Target, serine O-acetyltransferase from Enterobacteriaceae: MANKEFFLARLIYLAHLFLYKRQCVRYGVEIPLNCIGEGLVIWHLNGIIINPECKIGSNCSLSAGVVIGHAKGRVPYIGNNVHIMLGTKILGANVCNNVTIGAASLVIKDITEPYTVWAGHPAKILSTNYNSDHIKQGLLIEEMKERFL

Starting minibinder, 92 residues: MKKVNVIIIRADADEADDVLEFAELLALVLVAARKGTSFELIGISDDDGEKTLEVRVVDDDGDEYYYRAYILIRKLSEGEVEVPLFVVEVEQ

In silico complex, binder last:
């Protein structure tokens, strides 16, 4: 009886894994499960591709069409509180903490200045006047932790 | 120390059912991927738009771990929803 229950539980897991992978194909997403810090916000689940060897810190956000990928022998490391707008590609480049990257940008060189806004193709610094609107995401995460922990 | 995964999916309200389905699958796979071999769904509740899944995972060494996944849906703004997903390891 115990061996039968374990076998059935494994079959149920494999069925869920299959369904999950089918949904990933449907949405066009590749979201690795062990490289992302807590509190990731995904806007519009569509066309998101994240290299499984990258690292993404806590309290980040990304949207449809975002690609975080390998280039020139490098896999990106994304810090904490990084907000990546729709359609942006980060290829072989690291992004430090507390950065916002505007829509449809191409990041191919490291971003090392925190509390900045970047945009463009290729991305260039757009502002050093950091907008704190993204801090509201952190408050939601803390509220949920207090409720469930 | 408890381990927590927190992922929040935001979408248009008319996509809510599809996003909830994805979040449930993601929660179960997140739990199993941590230990890698199997899970058993030992409890389900759905109360006022708060779905709770209770999951037992057995690892390759035969050790048992218990997880709880919370899957919520909340109005974010007019025409937009968010689906927070929280996975916590629980002690039994």
């Amino acid at each position: 009886m115990a061996n039968k229950e374990f076998f059935l539980a494994r079959l149920i897991y494999l069925a869920h894994l299959f369904l999950y992978k089918r949904q990933c194909v449907r949405y066009g997403v590749e979201i690795p499960l062990n490289c992302i810090g807590e509190g990731l916000v995904i806007w519009h689940l569509n066309g998101i591709i994240i290299n499984p060897e990258c690292k993404i810190g806590s309290n980040c956000s990304l949207s449809a069409g975002v690609v975080i990928g390998h280039a020139k022998g490098r896999v990106p490391y994304i810090g904490n509180n990084v907000h990546i707008m729709l359609g942006t590609k980060i290829l072989g480049a690291n992004v430090c903490n507390n950065v916002t990257i505007g829509a449809a940008s191409l990041v191919i060189k490291d971003i090392t200045e925190p509390y900045t806004v970047w945009a463009g193709h290729p991305a260039k610094i757009l502002s050093t006047n950091y907008n704190s609107d993204h801090i509201k995401q952190g408050l939601l995460i803390e509220e949920m932790k207090e409720r469930f922990l | 120390m408890k381990k927590v995964n927190v992922i929040i999916i935001r979408a248009d309200a008319d996509e809510a059912d599809d996003v909830l389905e994805f979040a449930e699958l993601l929660a179960l796979v997140l739990v199993a991927a941590r230990k890698g071999t199997s899970f058993e769904l030992i409890g389900i509740s759905d109360d006022d738009g708060e779905k709770t899944l209770e999951v037992r995972v057995v690892d390759d060494d035969g050790d048992e771990y218990y997880y709880r996944a919370y899957i919520l849906i909340r109005k974010l703004s007019e025409g937009e929803v968010e689906v927070p997903l929280f996975v916590v390891e629980v002690e039994q």

At the site, the binder's first strand paired with the backbone of target G39 to H44. Its helix and the following loop lay along a helical target surface running from F6 to Y27, while its later strands met the target's C-terminal region, L140 to L149. Nothing here was measured: all structures and binding effects were predicted by computation.

## Trial 1: F39→Q

Binder loop residue F39 rested against target I12, Y13 and H16. Replacing it with glutamine was predicted to leave binding about the same. Q39 kept the Y13 contact and hydrogen-bonded to H16, perhaps offsetting the lost packing. The starting design remained the current lead.

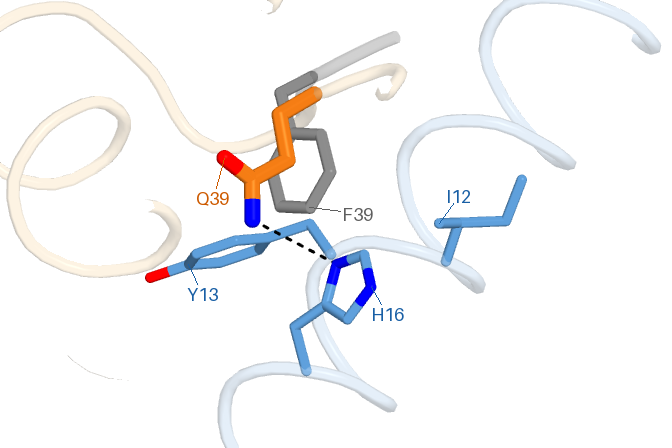
Binder F39→Q, with the old side chain in gray, the new one in orange, and target I12, Y13 and H16 in blue. In every panel, a dashed line is a polar contact in that particular model; the discussion ignores those that don't recur across predictions.

## Trial 2: V6→H and E21→S

Binder V6 paired with the backbone of target G39 and L40, while E21, on the binder helix, grazed target Q23. The double substitution had little effect on predicted stability. H6 reached target E38 and I141 but lost the L40 hydrogen bond, possibly an even trade. S21 made no lasting contact, and neither change was kept.

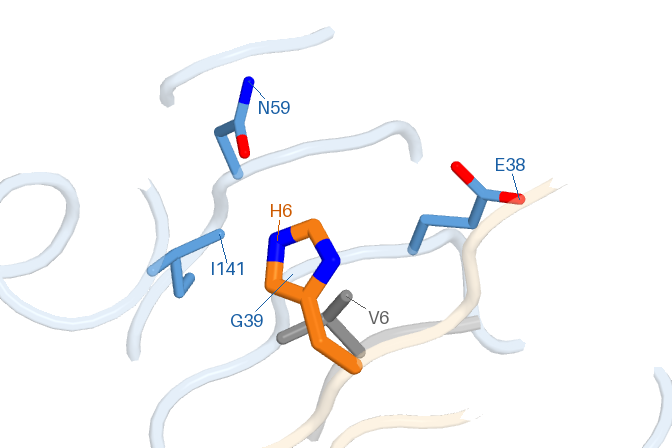
Binder V6→H with target E38, G39, N59 and I141.

## Trial 3: I9→Y

In the binder's first strand, I9 only brushed target I42 and L45. Tyrosine here was predicted to weaken binding and was dropped. Y9 made the same marginal contacts, while binder V4 lost target L149 and binder F86 lost target F148. The larger ring may have shifted the sheet without adding useful packing.

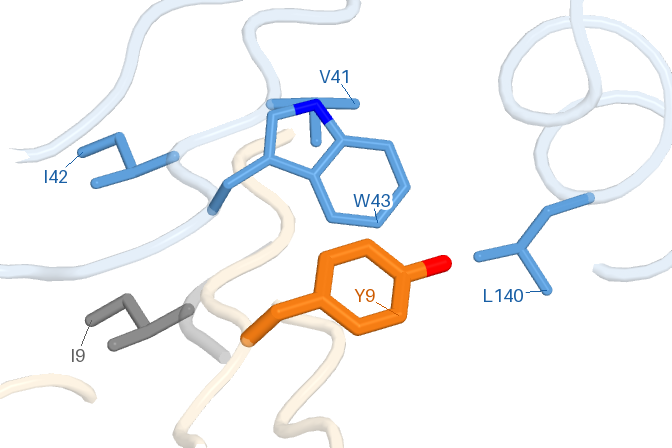
Binder I9→Y, with the old binder laid onto the new pose, near target V41, I42, W43 and L140.

## Trial 4: E50→D

E50, in the binder's third strand, formed a salt bridge with target R147. The aspartate variant was expected to bind about as well as the current lead, which stood. The shorter acid lost the bridge, suggesting that this ion pair contributed little.

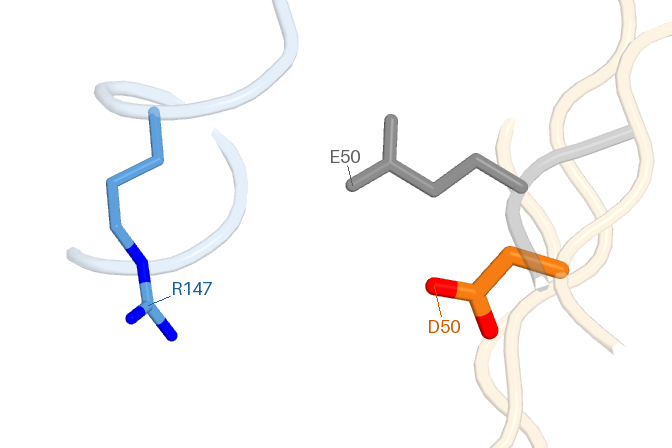
Binder E50→D with target R147.

## Trial 5: E21→D and E82→D

Binder E21 in the helix and E82 in the fifth strand lightly touched target Q23 and L140, respectively. Shortening both was predicted to destabilize the complex, and the pair was discarded. D21 had no stable contact, D82 still grazed L140, and binder S38 lost target F6. These small shifts did not clearly explain the result.

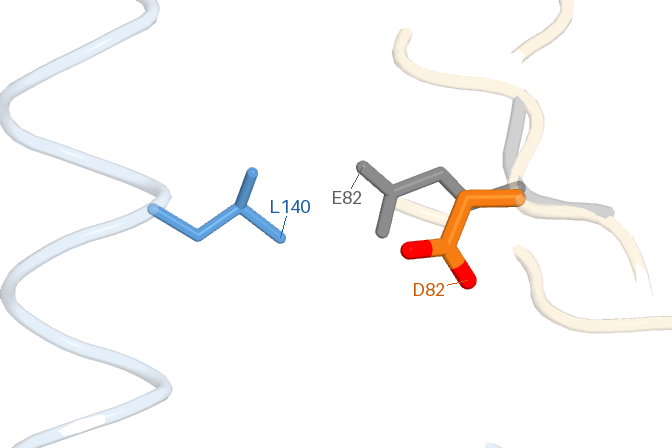
Binder E82→D with target L140.

## Trial 6: D18→N and F39→Q

Binder helix residue D18 formed a salt bridge with target R26 and a backbone hydrogen bond to target Y27; binder F39 covered target I12, Y13 and H16. Predicted binding hardly changed, so the current lead stayed. N18 kept only the hydrogen bond, and Q39 behaved as before. Since F39→Q alone had been neutral, the R26 bridge also seemed dispensable.

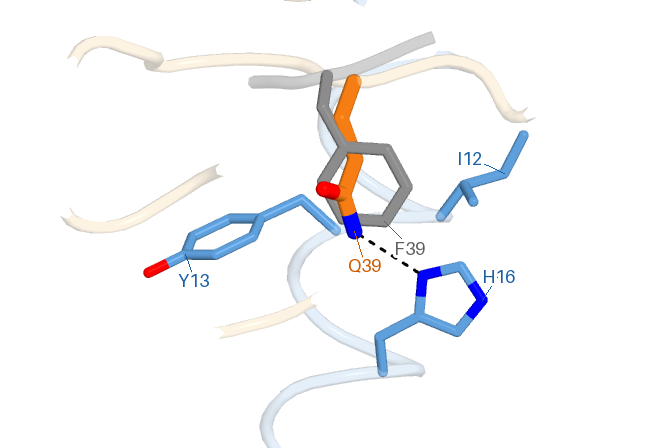
Binder F39→Q beside target I12, Y13 and H16.

## Trial 7: I8→L and V29→F

Binder I8 paired with target L40 and I42 and lay against target V41 and L140. On the binder helix, V29 touched target L17 and Y20. The variant was expected to be neither a stronger nor a weaker binder and was not kept. L8 preserved the strand contacts, and F29 added target Y13 and H16. Binder A32 lost Y13, however, so the ring may mostly have redistributed packing.

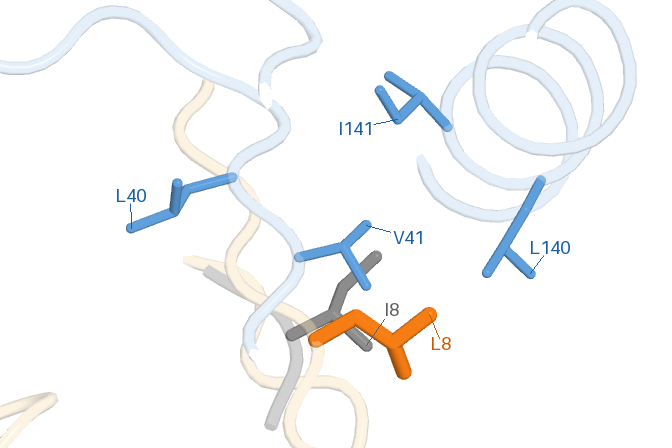
Binder I8→L with target L40, V41, L140 and I141.

## Trial 8: E40→Y

E40, in the binder's second strand, scarcely reached target A9. Tyrosine left the predicted stability much as it was and was not adopted. Y40 lay against target E5 and A9 and hydrogen-bonded to the backbone of target E5 and F6. Packing lost by binder V4 and S38 may have cancelled these gains.

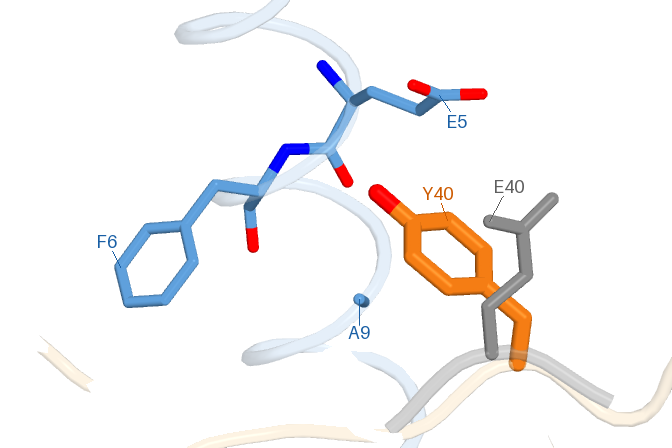
Binder E40→Y with target E5, F6 and A9.

## Trial 9: L30→E

Binder helix residue L30 leaned on target L33. Glutamate was predicted to stabilize the complex, and this variant became the current lead. E30 retained L33 while touching and hydrogen-bonding to target Y20. Its methylene groups probably preserved nonpolar contact while the carboxylate supplied a polar partner that leucine could not.

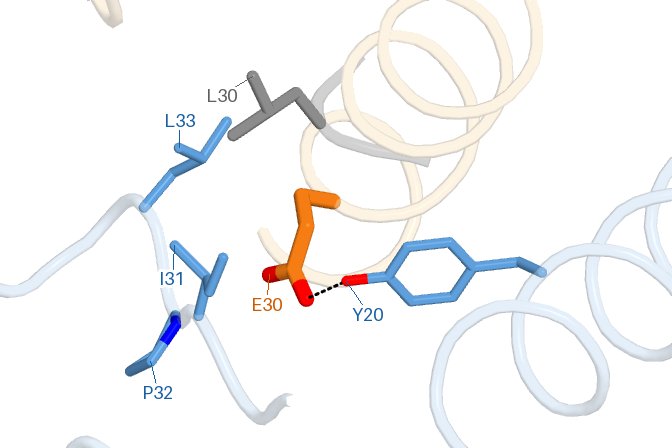
Binder L30→E with target Y20, I31, P32 and L33.

## Trial 10: K3→I and N5→Q

In the binder's first strand, K3 had no persistent partner and N5 skimmed target L33 and I36. Together the substitutions were predicted to strengthen binding, and both entered the current lead. I3 nestled against target K145 and L149, and Q5 hydrogen-bonded to the I36 backbone, although binder E30 lost target Y20. Replacing a positive charge near K145 with nonpolar surface and lengthening the amide could each have helped, but neither was tried alone.

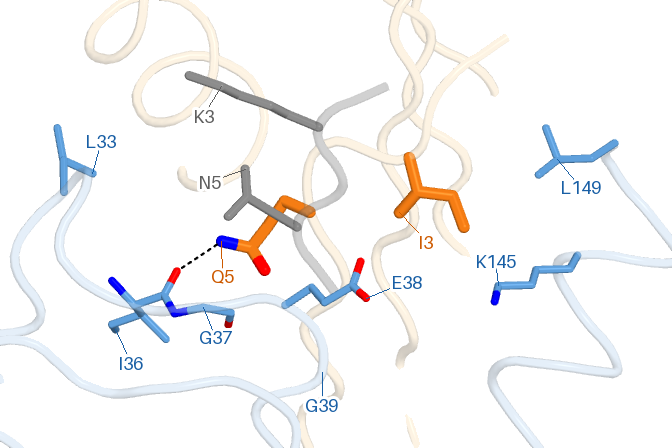
Binder K3→I and N5→Q with target L33, I36 to G39, K145 and L149.

## Trial 11: F39→L

Binder F39 still sat against target I12, Y13 and H16. With leucine there, the design was expected to be a stronger binder and became the current lead. L39 kept those contacts and added a main-chain hydrogen bond with target A9, while binder E30 bonded to the backbone of target N34. A smaller nonpolar side chain may have let the loop settle closer while retaining packing that glutamine had given up.

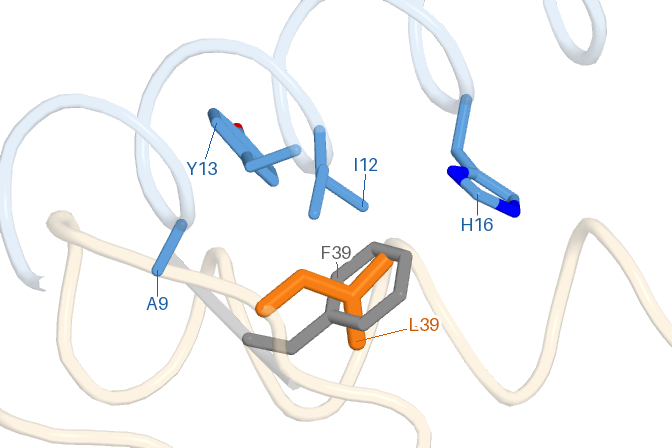
Binder F39→L with target A9, I12, Y13 and H16.

## Trial 12: L25→D and E50→I

Binder helix residue L25 contacted target L19 and Y20, and binder E50 paired with target R147. The combination was predicted to destabilize the complex severely and was rejected. D25 lost L19, while I50 exchanged the salt bridge for packing against target R147 and F148. A charge on a nonpolar patch was a plausible cost, though this trial could not separate the substitutions.

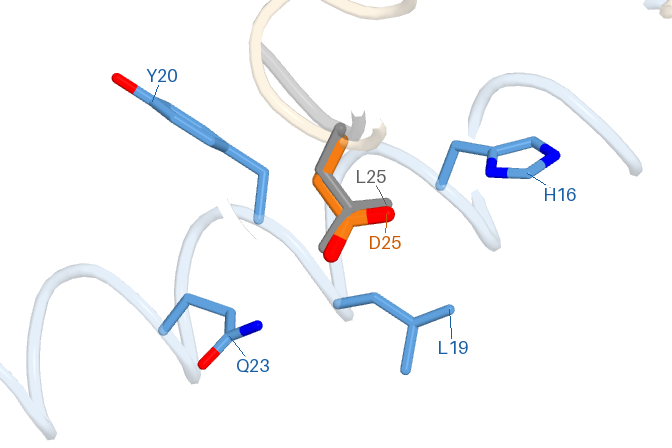
Binder L25→D with target H16, L19, Y20 and Q23.

## Trial 13: S38→F

In the binder loop, S38 touched target F6 and A9. Phenylalanine was predicted to weaken binding greatly, so serine stayed. F38 added target R10, but neighboring binder L39 lost its hydrogen bond with A9 and its contact with target I12. The bulky ring probably displaced the loop.

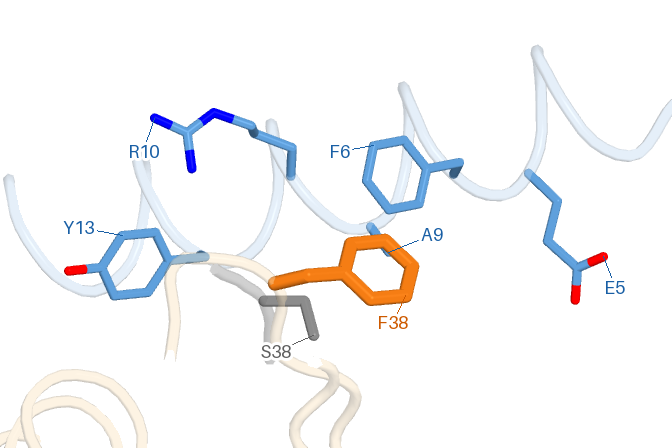
Binder S38→F with target E5, F6, A9, R10 and Y13.

## Trial 14: L25→D

Binder L25, lying against target L19 and Y20, was now replaced alone. The result was expected to be a weaker binder and was set aside. D25 hydrogen-bonded to target H16 and Q23 but again lost L19; the new bonds apparently did not repay the lost packing and the cost of desolvating a carboxylate. The larger decline in trial 12 suggested that E50→I had added harm in that pairing.

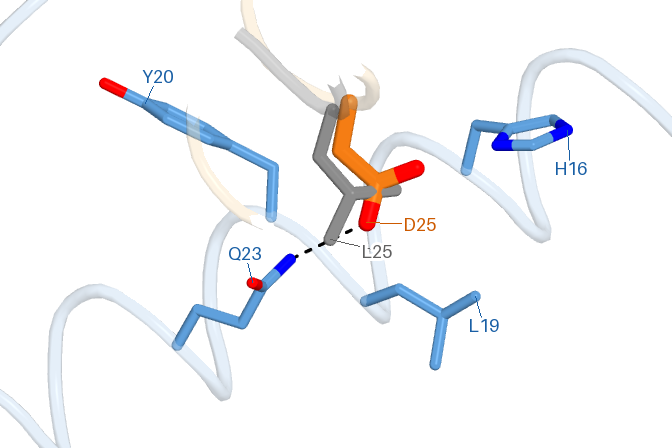
Binder L25→D beside target H16, L19, Y20 and Q23.

## Trial 15: A32→Y and P84→H

Binder helix residue A32 touched target Y13, and P84, in the binder's fifth strand, grazed target L140 and M144. A large destabilization was predicted, and neither substitution was retained. Y32 found no new partner, and H84 pressed against M144. Binder R10 lost its backbone bond with target H44, and binder F22 lost target Q23 and C24. Added bulk at either position may have shifted the binder.

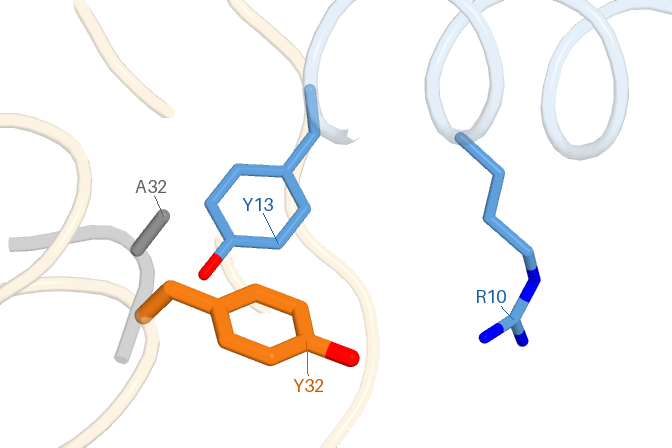
Binder A32→Y with target R10 and Y13.

## Trial 16: Q5→L

Binder Q5 hydrogen-bonded to the backbone of target I36. Leucine was predicted to weaken binding, leaving the current lead in place. L5 touched target L33 but could not make that bond, and binder D18 and E30 also lost backbone hydrogen bonds. The position appeared to suit a polar group long enough to reach the target backbone.

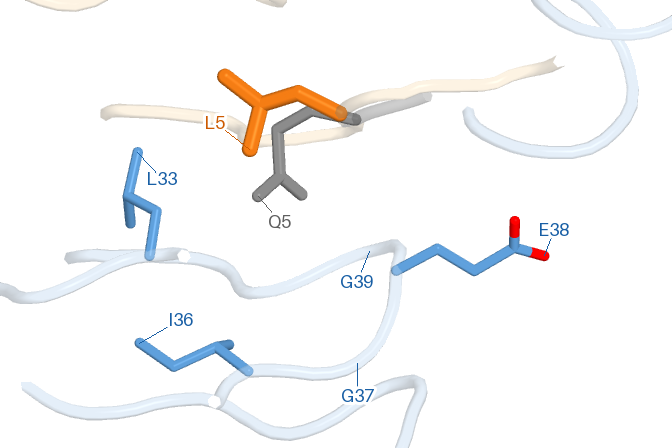
Binder Q5→L with target L33, I36, G37, E38 and G39.

## The final design

The best design carried K3→I, N5→Q, L30→E and F39→L. It was expected to be a far stronger binder than the start, and its interface was modelled with confidence.

Final sequence: MKIVQVIIIRADADEADDVLEFAELLALVEVAARKGTSLELIGISDDDGEKTLEVRVVDDDGDEYYYRAYILIRKLSEGEVEVPLFVVEVEQ

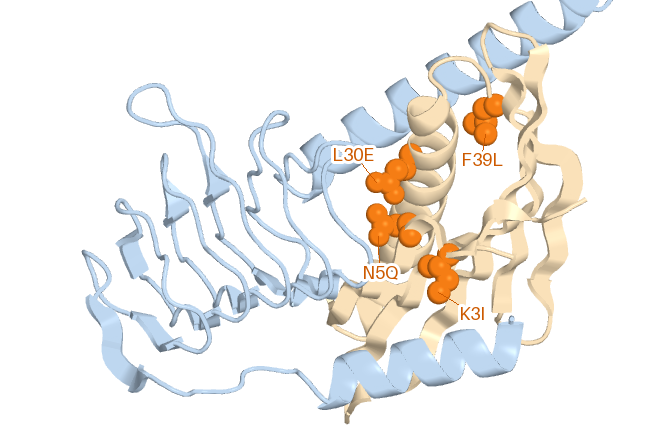
The final complex, with the target in pale blue, the binder in pale orange and the side chains that differ from the start as orange spheres.

## What the predictions favored

The modelled interface rested on backbone pairing of binder V6, I8 and R10 with target G39 to H44. Nonpolar side chains flanked this pairing: binder F22, L25 and V29 around target Y20, and binder Y70, L72, F86 and V88 against the target's C-terminal region. Several of these were never varied, so their roles were inferred from contacts alone.

On the binder, the predictions favored leucine at 25 and 39, a small residue at 38, and glutamate at 30, within reach of target Y20 or N34. They also favored glutamine at 5 for the target I36 backbone, accompanied by isoleucine at 3. The salt bridges to target R26 and R147 each seemed optional. The predictions argued against aspartate at binder position 25, leucine at 5 and aromatic bulk at 9 or 38, and against the pairs A32→Y with P84→H and E21→D with E82→D. New contacts tended to help when the existing backbone pairing and central nonpolar packing survived.